# Walking Through a Designed Minibinder Against a DUF4258 Domain

The target is a DUF4258 domain-containing protein from unclassified Desulfobacteraceae, and the binder is a minibinder of 90 residues. The site is a chemical patchwork. Nonpolar side chains from one strand, several loops and a helix lie close to acidic side chains, and stretches of exposed backbone still have hydrogen-bonding groups to satisfy. A binder has to cover the greasy parts, answer the charges and pair with the backbone, all with one small surface. Every structure and every outcome below was computed; nothing here was measured in an assay.

Target sequence: MHIISDESNPPWKIWEEYERITIGSREYAKVGKRLYTRHTVERTYPAIMGGRSIAPGFIEDAIRTGTTRKVTVNGVERTIHTSGTVQVITEQDGNIVVTVNPFSGGQLK

Starting binder sequence: MKIVLEAKSKEELKELLKEIKEKIEKNEEVEFGNPVAWKPDPDYKGPLAVSVGQRGDGIWAAYIYPFNSKSKSVDKESFLKAIEEIEKLL

Predicted starting complex, target first:
């Protein structure tokens, strides 16, 4: 009935505590094998800190196993991953996590 | 430290939380893979971040972290509070 997986459960930190890199003019946090925008990192925060309480594990699950749809925004391809109670938007086939939203649309709630 | 609890339904997750809470209240050890989530003399005291939701395969999961910490264990009271917070969210 329970499972622990280190691969599927990236570290959950505040923006200032992640190792960061800059690519072009944009700064990202290194979160597991992904790059998160600051906006994404802040969405993971507990609600008392202004976030959505979305642990990186839900984000990783959505990227690995979610239903995907591709769109183009300003010449850049994005993938929309929908999985369970979250929807994740990435670039570079999941390498860069642009944002995450709660997804309440449908399954068991 | 990262703790992930998983169950096939909300109801099963609630029952798992109840079982874990009862064991901790009785000072029984509870193992969560590696690291152990609860010990008599933990190296972290403070609020724990929690996240609960459903994954795409239908599995319900609850994530418990000593937010922004490298700790491998937490004190009893903090962990019980985290479990109670998850129960409120379900």

On the target, the surface runs from the N-terminal strand (M1 to I4) through the loop holding N9 and W12 to P46 and M49, then across A55, F58 and D61 to the edge near S83 and T85. The starting binder met it mostly with its own strands. Its Y63 lay against N9, A55, G57 and F58 of the target, Y65 and A49 against W12, and F67 against a cluster that included W12, P46 and M49. Its R55 sat over F58 and D61, while the backbones of Q54 and G56 hydrogen-bonded to the target. This design was the first incumbent.

1. The first mutant carried a single edit, G56A, in a binder loop. Predicted binding was unchanged, so the incumbent stayed. The backbone of G56 had hydrogen-bonded to the target's D61 and S83. In the mutant the bond to D61 remained, the one to S83 was gone, and A56 touched T65 and S83 instead. A methyl group is the smallest side chain that can be added to glycine, which may be why the model accommodated it.

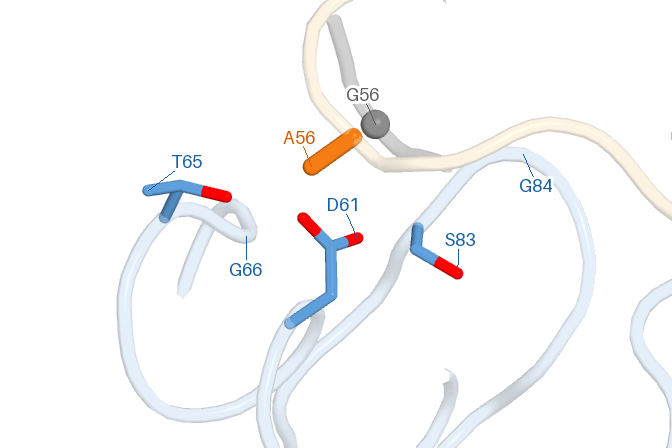
Close-up of G56A near the target's D61, T65, G66, S83 and G84, with the old side chain in gray, the new one in orange and the target's residues in blue. Throughout, dashed lines are the polar contacts of just the one model drawn; only those that persist from model to model count as bonds in the text.

2. Next came L16F, on the binder's first helix. The mutant was predicted to bind about as well as the incumbent, which was kept. L16 rested against the target's M1, and so did F16. Both side chains are nonpolar and so is methionine, so the exchange probably kept the same kind of contact without adding a new one.

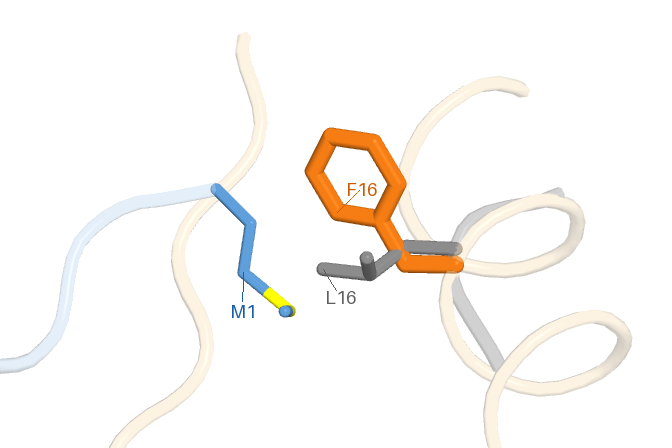
Close-up of L16F beside the target's M1.

3. Two edits were made together here: E6I, on the binder's first strand, and G56L, in the loop already visited. Predicted binding was reduced, and neither edit was carried forward. In the incumbent, E6 only grazed the target's M1, whereas the backbone of G56 held D61 and S83. The mutant could not be placed reliably, so its new contacts cannot be read. Leucine is much bulkier than the alanine tolerated at 56, and crowding there is a possible cause, but the pair does not show which edit did the harm.

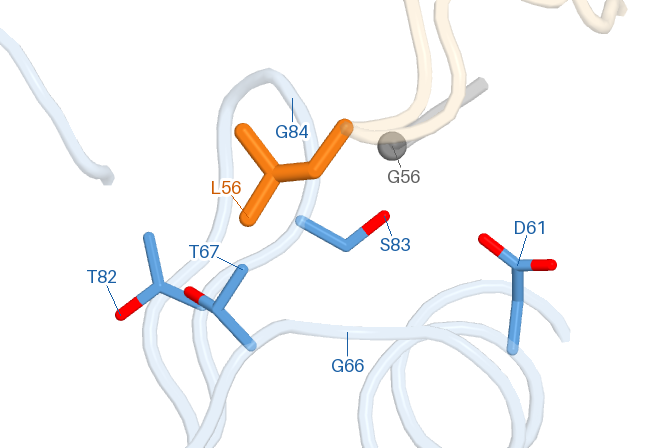
Close-up of G56L with the target's D61, G66, T67, T82, S83 and G84.

4. The edit E12L was made on the first helix. It left predicted binding unchanged, and the incumbent remained. Neither E12 nor L12 had a steady contact with the target. A residue that does not reach the partner has little direct say in binding, which probably accounts for the flat result.

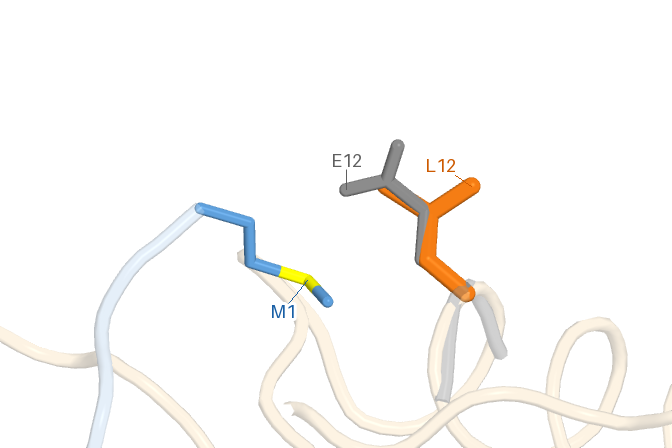
Close-up of E12L, with the target's M1 drawn.

5. E6I returned, this time with F67L, an edit in the loop that follows the binder's third strand. The two together were expected neither to help nor to hurt, so the incumbent held its place. I6 grazed M1 and H2 of the target, much as E6 had grazed M1. The change at 67 was larger: F67 had covered W12, K13, I14, P46 and M49, and L67 kept only M49. Elsewhere, the binder's R55 gained a salt bridge with D61. That gain may have offset the lost coverage, though the combined result cannot confirm it.

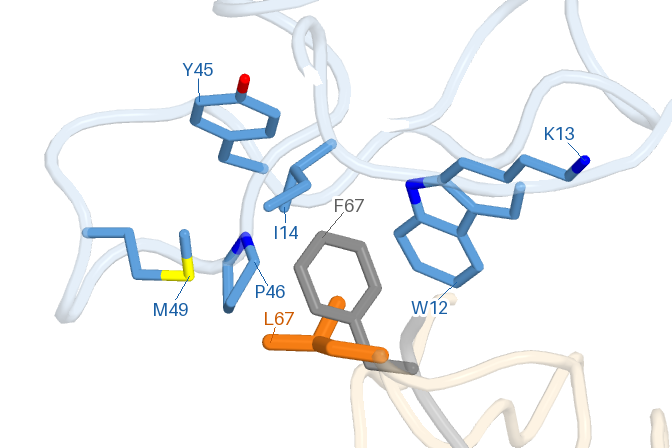
Close-up of F67L with the target's W12, K13, I14, Y45, P46 and M49.

6. This mutant joined R55M, on the second strand, to F67M. Predicted binding again stayed level, and neither edit was kept. M55 still lay against the target's F58 and D61, as R55 had. M67, like the leucine before it, touched only M49. The binder's A49 gained contact with P46, while one backbone hydrogen bond from Q54 to T85 was lost. Methionine is long and flexible, as arginine is, which may explain how it filled the same space at 55 without the charge.

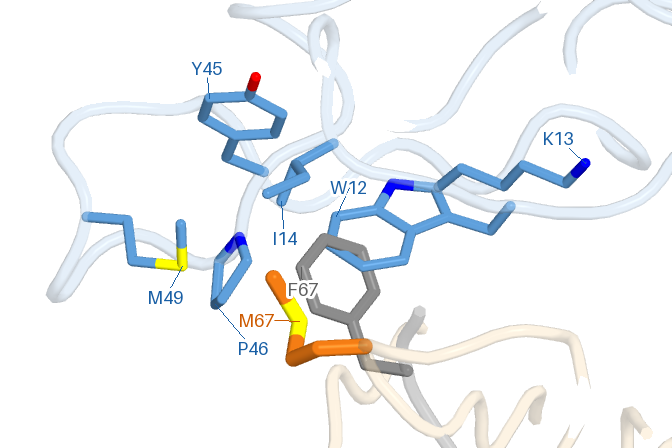
Close-up of F67M with the target's W12, K13, I14, Y45, P46 and M49.

7. The edit Y63S, on the third strand, was tried alone. It was expected to hurt, and the incumbent stayed. Y63 had covered four target residues: N9, A55, G57 and F58. The mutant had no dependable predicted placement, so what S63 might touch is unclear. Serine is small and has no aromatic ring, so the likeliest reason is that it could not replace that broad contact.

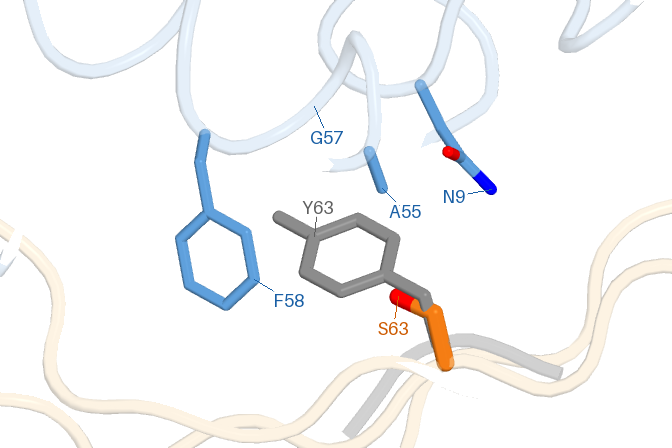
Close-up of Y63S, with the variant laid onto the earlier design's pose, near the target's N9, A55, G57 and F58.

8. E12A, on the first helix, was combined with G56L. Predicted binding was reduced, and both edits were dropped. E12 had no steady contact to lose, while the backbone of G56 was bonded to the target's D61 and S83. Once more the model gave no trustworthy position for the mutant. Leucine at 56 had now appeared in two weaker mutants with different partners, which makes its bulk the more likely problem, though it was never tested alone.

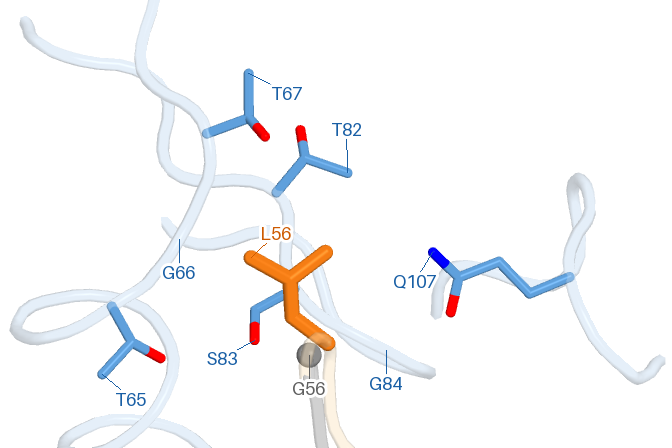
Close-up of G56L, with the variant laid onto the earlier design's pose, near the target's T65, G66, T67, T82, S83, G84 and Q107.

9. R55Y placed an aromatic residue on the second strand. The mutant was predicted to bind less well than the incumbent, which was retained. R55 had rested on F58 and D61 of the target; the tyrosine's contacts could not be assigned with any confidence. Loss of charge alone is a weak explanation, since methionine at this position had been part of a mutant that held level. The rigid ring, in place of a flexible chain, may have fitted poorly.

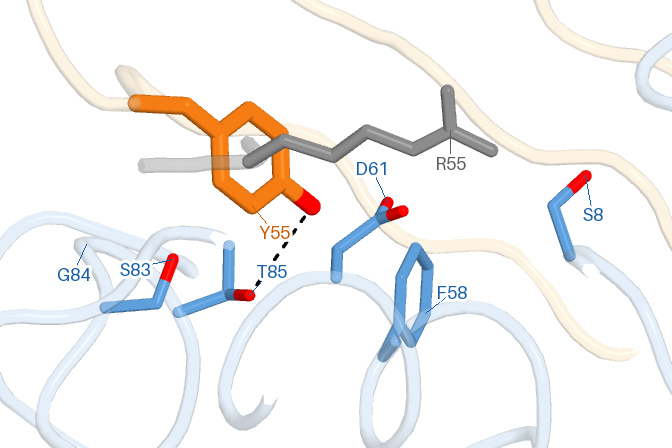
Close-up of R55Y with the target's S8, F58, D61, S83, G84 and T85.

10. Q54D, also on the second strand, was the next edit. It was expected to hurt, and it was not carried forward. The backbone of Q54 formed hydrogen bonds with the target's T85, an edge-to-edge pairing of the two chains. No reliable arrangement was found for the mutant. Because those bonds came from the backbone, the edit did not remove them directly; the new negative charge may have disturbed the strand that presents them, but the contacts do not settle it.

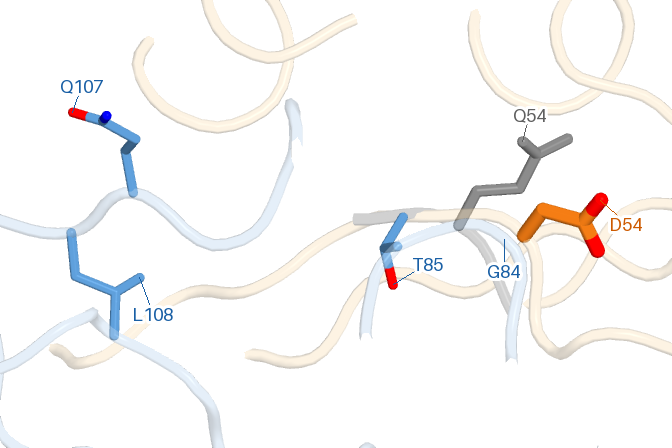
Close-up of Q54D with the target's G84, T85, Q107 and L108.

11. The edit A61K put a long, positively charged side chain on the third strand. Predicted binding was improved, and the mutant became the new incumbent, carrying A61K. A61 had touched only the target's F58. K61 kept that contact and added a salt bridge with D61. In exchange, R55 no longer touched F58, and the backbone of G56 lost its hydrogen bond to D61. The simplest inference is that opposite charges, lysine against aspartate, outweighed those losses.

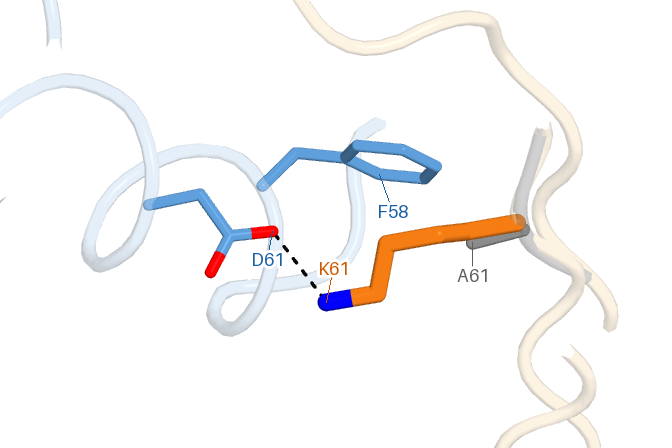
Close-up of A61K with the target's F58 and D61.

12. Two third-strand positions changed at once, K61R and Y63A. Predicted binding was greatly reduced, and the incumbent with K61 stayed. Before the edits, K61 lay on F58 and bridged to D61, while Y63 covered A55, G57 and F58 of the target. Afterward, neither new residue could be placed with confidence. Alanine, like the serine tried earlier, is far smaller than tyrosine, so a lost aromatic contact probably contributed. How much the arginine added to the damage is unknown.

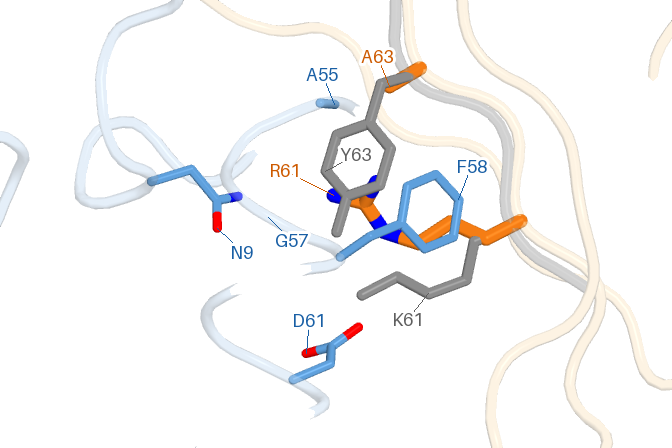
Close-up of K61R and Y63A, with the variant laid onto the earlier design's pose, near the target's N9, A55, G57, F58 and D61.

13. This mutant paired E31R, in a loop, with F67V. It was predicted to bind about as well as the incumbent, and neither edit was adopted. E31 had only brushed the target's I3, and R31 had no steady contact. F67 had lain over W12, K13, I14, Y45, P46 and M49; V67 reached none of them reliably, and the binder's N68 also lost its contact with E17. Valine is too short to span what phenylalanine covered, yet the prediction did not fall, and the contacts do not say why.

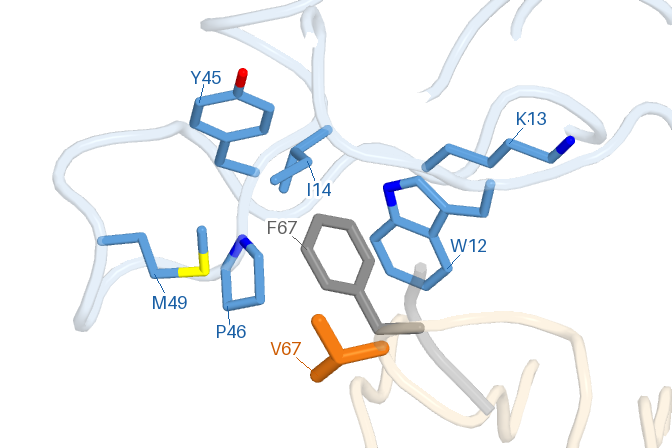
Close-up of F67V with the target's W12, K13, I14, Y45, P46 and M49.

14. E31M changed the same loop position by itself. Predicted binding did not move, and the incumbent remained. M31 brushed I3 of the target just as E31 had. Farther away, L16 gained contact with M1 and V36 with S5, while K2 lost its side-chain hydrogen bond to the backbone of N9. With so little contact at position 31, a change of side chain there probably had little to act on.

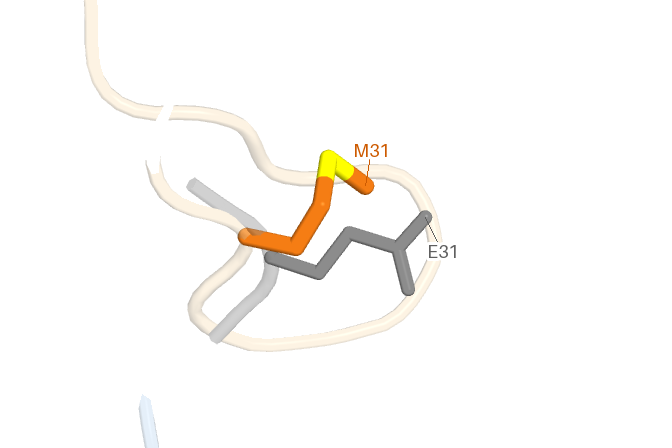
Close-up of the edit E31M, with no target residue close enough to be drawn.

15. G56S returned to the binder loop next to the target's S83. Predicted binding was reduced, so glycine was kept. The backbone of G56 had hydrogen-bonded to S83; S56 instead touched S83, and its side chain bonded to the backbone of G84. Other contacts appeared too: L16 against M1, and hydrogen bonds from the side chain of Y63 to D61 and to the backbone of G57. By contacts alone this looks like a gain, so they do not explain the weaker prediction.

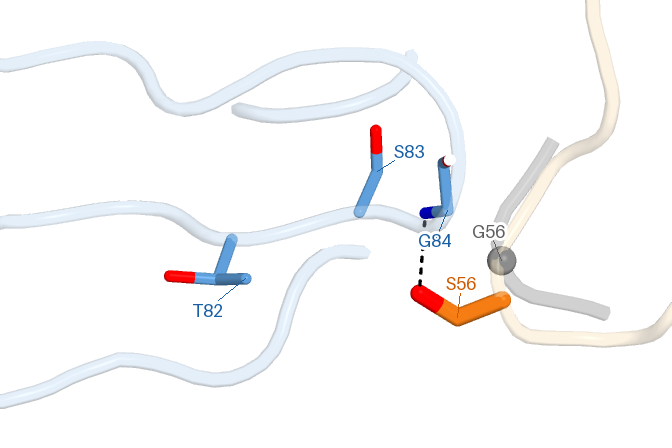
Close-up of G56S with the target's T82, S83 and G84.

16. E6I, previously seen only in company, was now made alone. Predicted binding was improved, and the new incumbent carried A61K and E6I. The backbone pairing between position 6 and the target's H2 survived the edit. E6 had also touched I4, and that contact was lost, as was the one between N68 and E17. No new contact accounts for the gain. One possible reason is that isoleucine removed a charge from a neighborhood containing the nonpolar M1, I3 and I4.

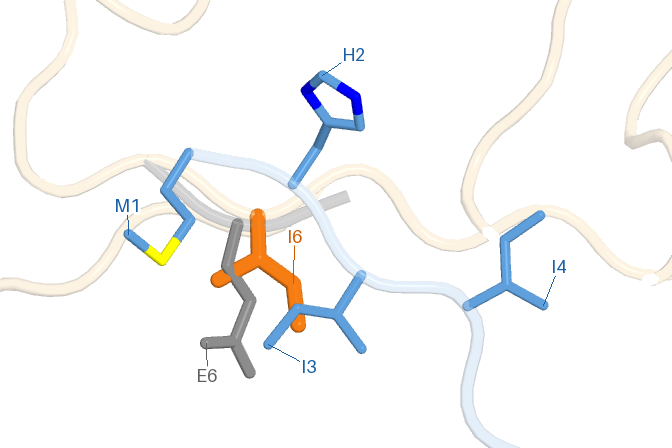
Close-up of E6I beside the target's M1, H2, I3 and I4.

17. Here R55N, on the second strand, was combined with K61R, on the third. The pair was expected to hurt, and the incumbent was unchanged. R55 had rested on the target's D61, and N55 hydrogen-bonded to it instead. K61 had lain on F58 and bridged to D61, but R61 only skimmed both. The whole predicted pose shifted: S51 lost its side-chain bond to the backbone of A55, and Q54 lost a backbone bond to T85, though N68 met E17 again. The weakened charge pairing at D61 is a plausible cause, but the two edits cannot be separated.

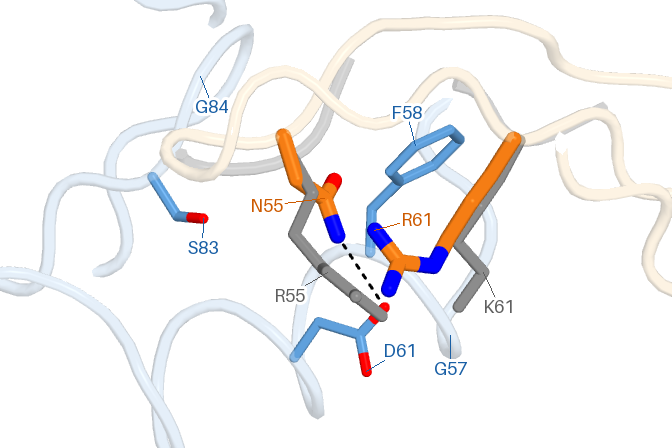
Close-up of R55N and K61R with the target's G57, F58, D61, S83 and G84.

18. K2Q, on the first strand, was joined by L80K, on the second helix. Predicted binding was improved, and both edits went forward beside A61K and E6I. K2 had merely skimmed I4, D6 and N9 of the target, whereas the side chain of Q2 hydrogen-bonded to the backbones of N9 and P10. Position 80 had no steady target contact before or after. K61 gained a hydrogen bond to N9 and Y63 touched N9 again, while F67 let go of K13 and I14. The polar amide of glutamine suits exposed backbone, which probably helped, but the share owed to L80K is unknown.

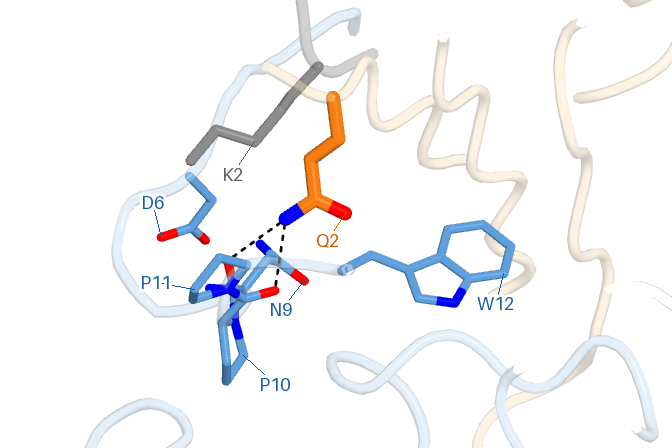
Close-up of K2Q with the target's D6, N9, P10, P11 and W12.

19. The last mutant combined E31K with F67M, both in loops. Predicted binding was improved, and both edits joined the four already carried. Position 31 had no steady contact in either version. F67 had been touching P46 and M49 of the target; M67 kept both and added I48. The binder's S69 gained contact with K13, and K61 lost its hydrogen bond to N9. Methionine's flexible, nonpolar chain probably suited this greasy pocket, though the edit at 31 may also have mattered.

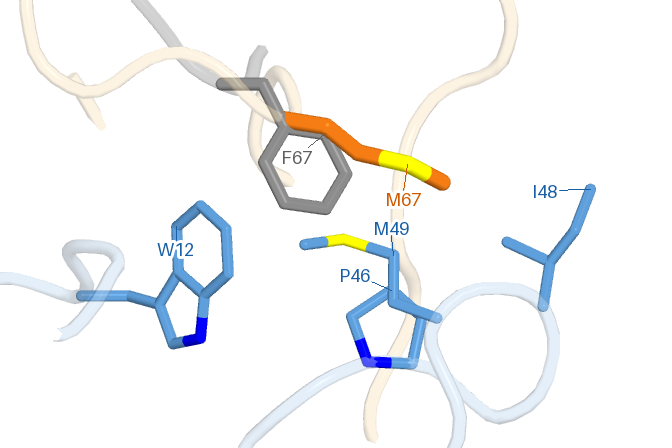
Close-up of F67M with the target's W12, P46, I48 and M49.

The best design overall was therefore this last mutant, with K2Q, E6I, E31K, A61K, F67M and L80K. Its predicted binding was far better than that of the starting design, and its interface was modelled with confidence.

Final binder sequence: MQIVLIAKSKEELKELLKEIKEKIEKNEEVKFGNPVAWKPDPDYKGPLAVSVGQRGDGIWKAYIYPMNSKSKSVDKESFKKAIEEIEKLL

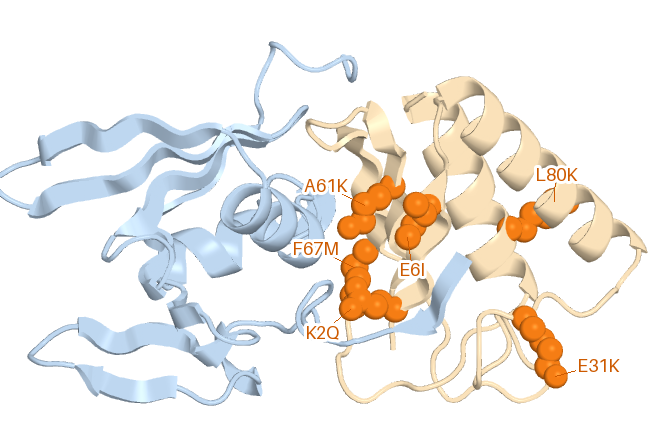
The whole final complex, with the target in pale blue, the binder in pale orange and the side chains that differ from the start shown as orange spheres.

What does this target want from a binder? The predictions favor a large aromatic residue at position 63, where tyrosine covers N9, A55, G57 and F58. Serine there was expected to hurt, and alanine appeared in the mutant that fell furthest. They also favor lysine at 61, which lies on F58 and pairs its charge with D61. Arginine carries the same charge, but both mutants containing it were weaker, each with a second edit that clouds the verdict.

At 55, a long, flexible side chain looks safest. Arginine remains in the final design and methionine was tolerated in a pair, while tyrosine was expected to hurt and asparagine appeared in a weaker pair. Position 54 is best left as glutamine, because aspartate was predicted to weaken a strand whose backbone pairs with T85. At 56, glycine is the cautious choice: alanine was neutral in the starting background, but serine later reduced predicted binding, and leucine appeared in two weaker pairs.

Near the target's N-terminal strand, isoleucine at 6 is favored over glutamate, and a polar glutamine at 2 can reach the backbones of N9 and P10, though its benefit was seen only alongside L80K. Position 67 wants a nonpolar side chain but is forgiving about which one; methionine did best, in company with E31K. Positions 12, 16 and 31 tolerated single edits with little change, so they offer less leverage. The final model also leans on F32 against M1, H2 and I3, W60 against Q107 and L108, and Y65 against W12. None of these three was varied, so their importance is inferred from contacts alone. Above all, the predictions warn against shrinking Y63, crowding the loop at 56 or adding negative charge at 54.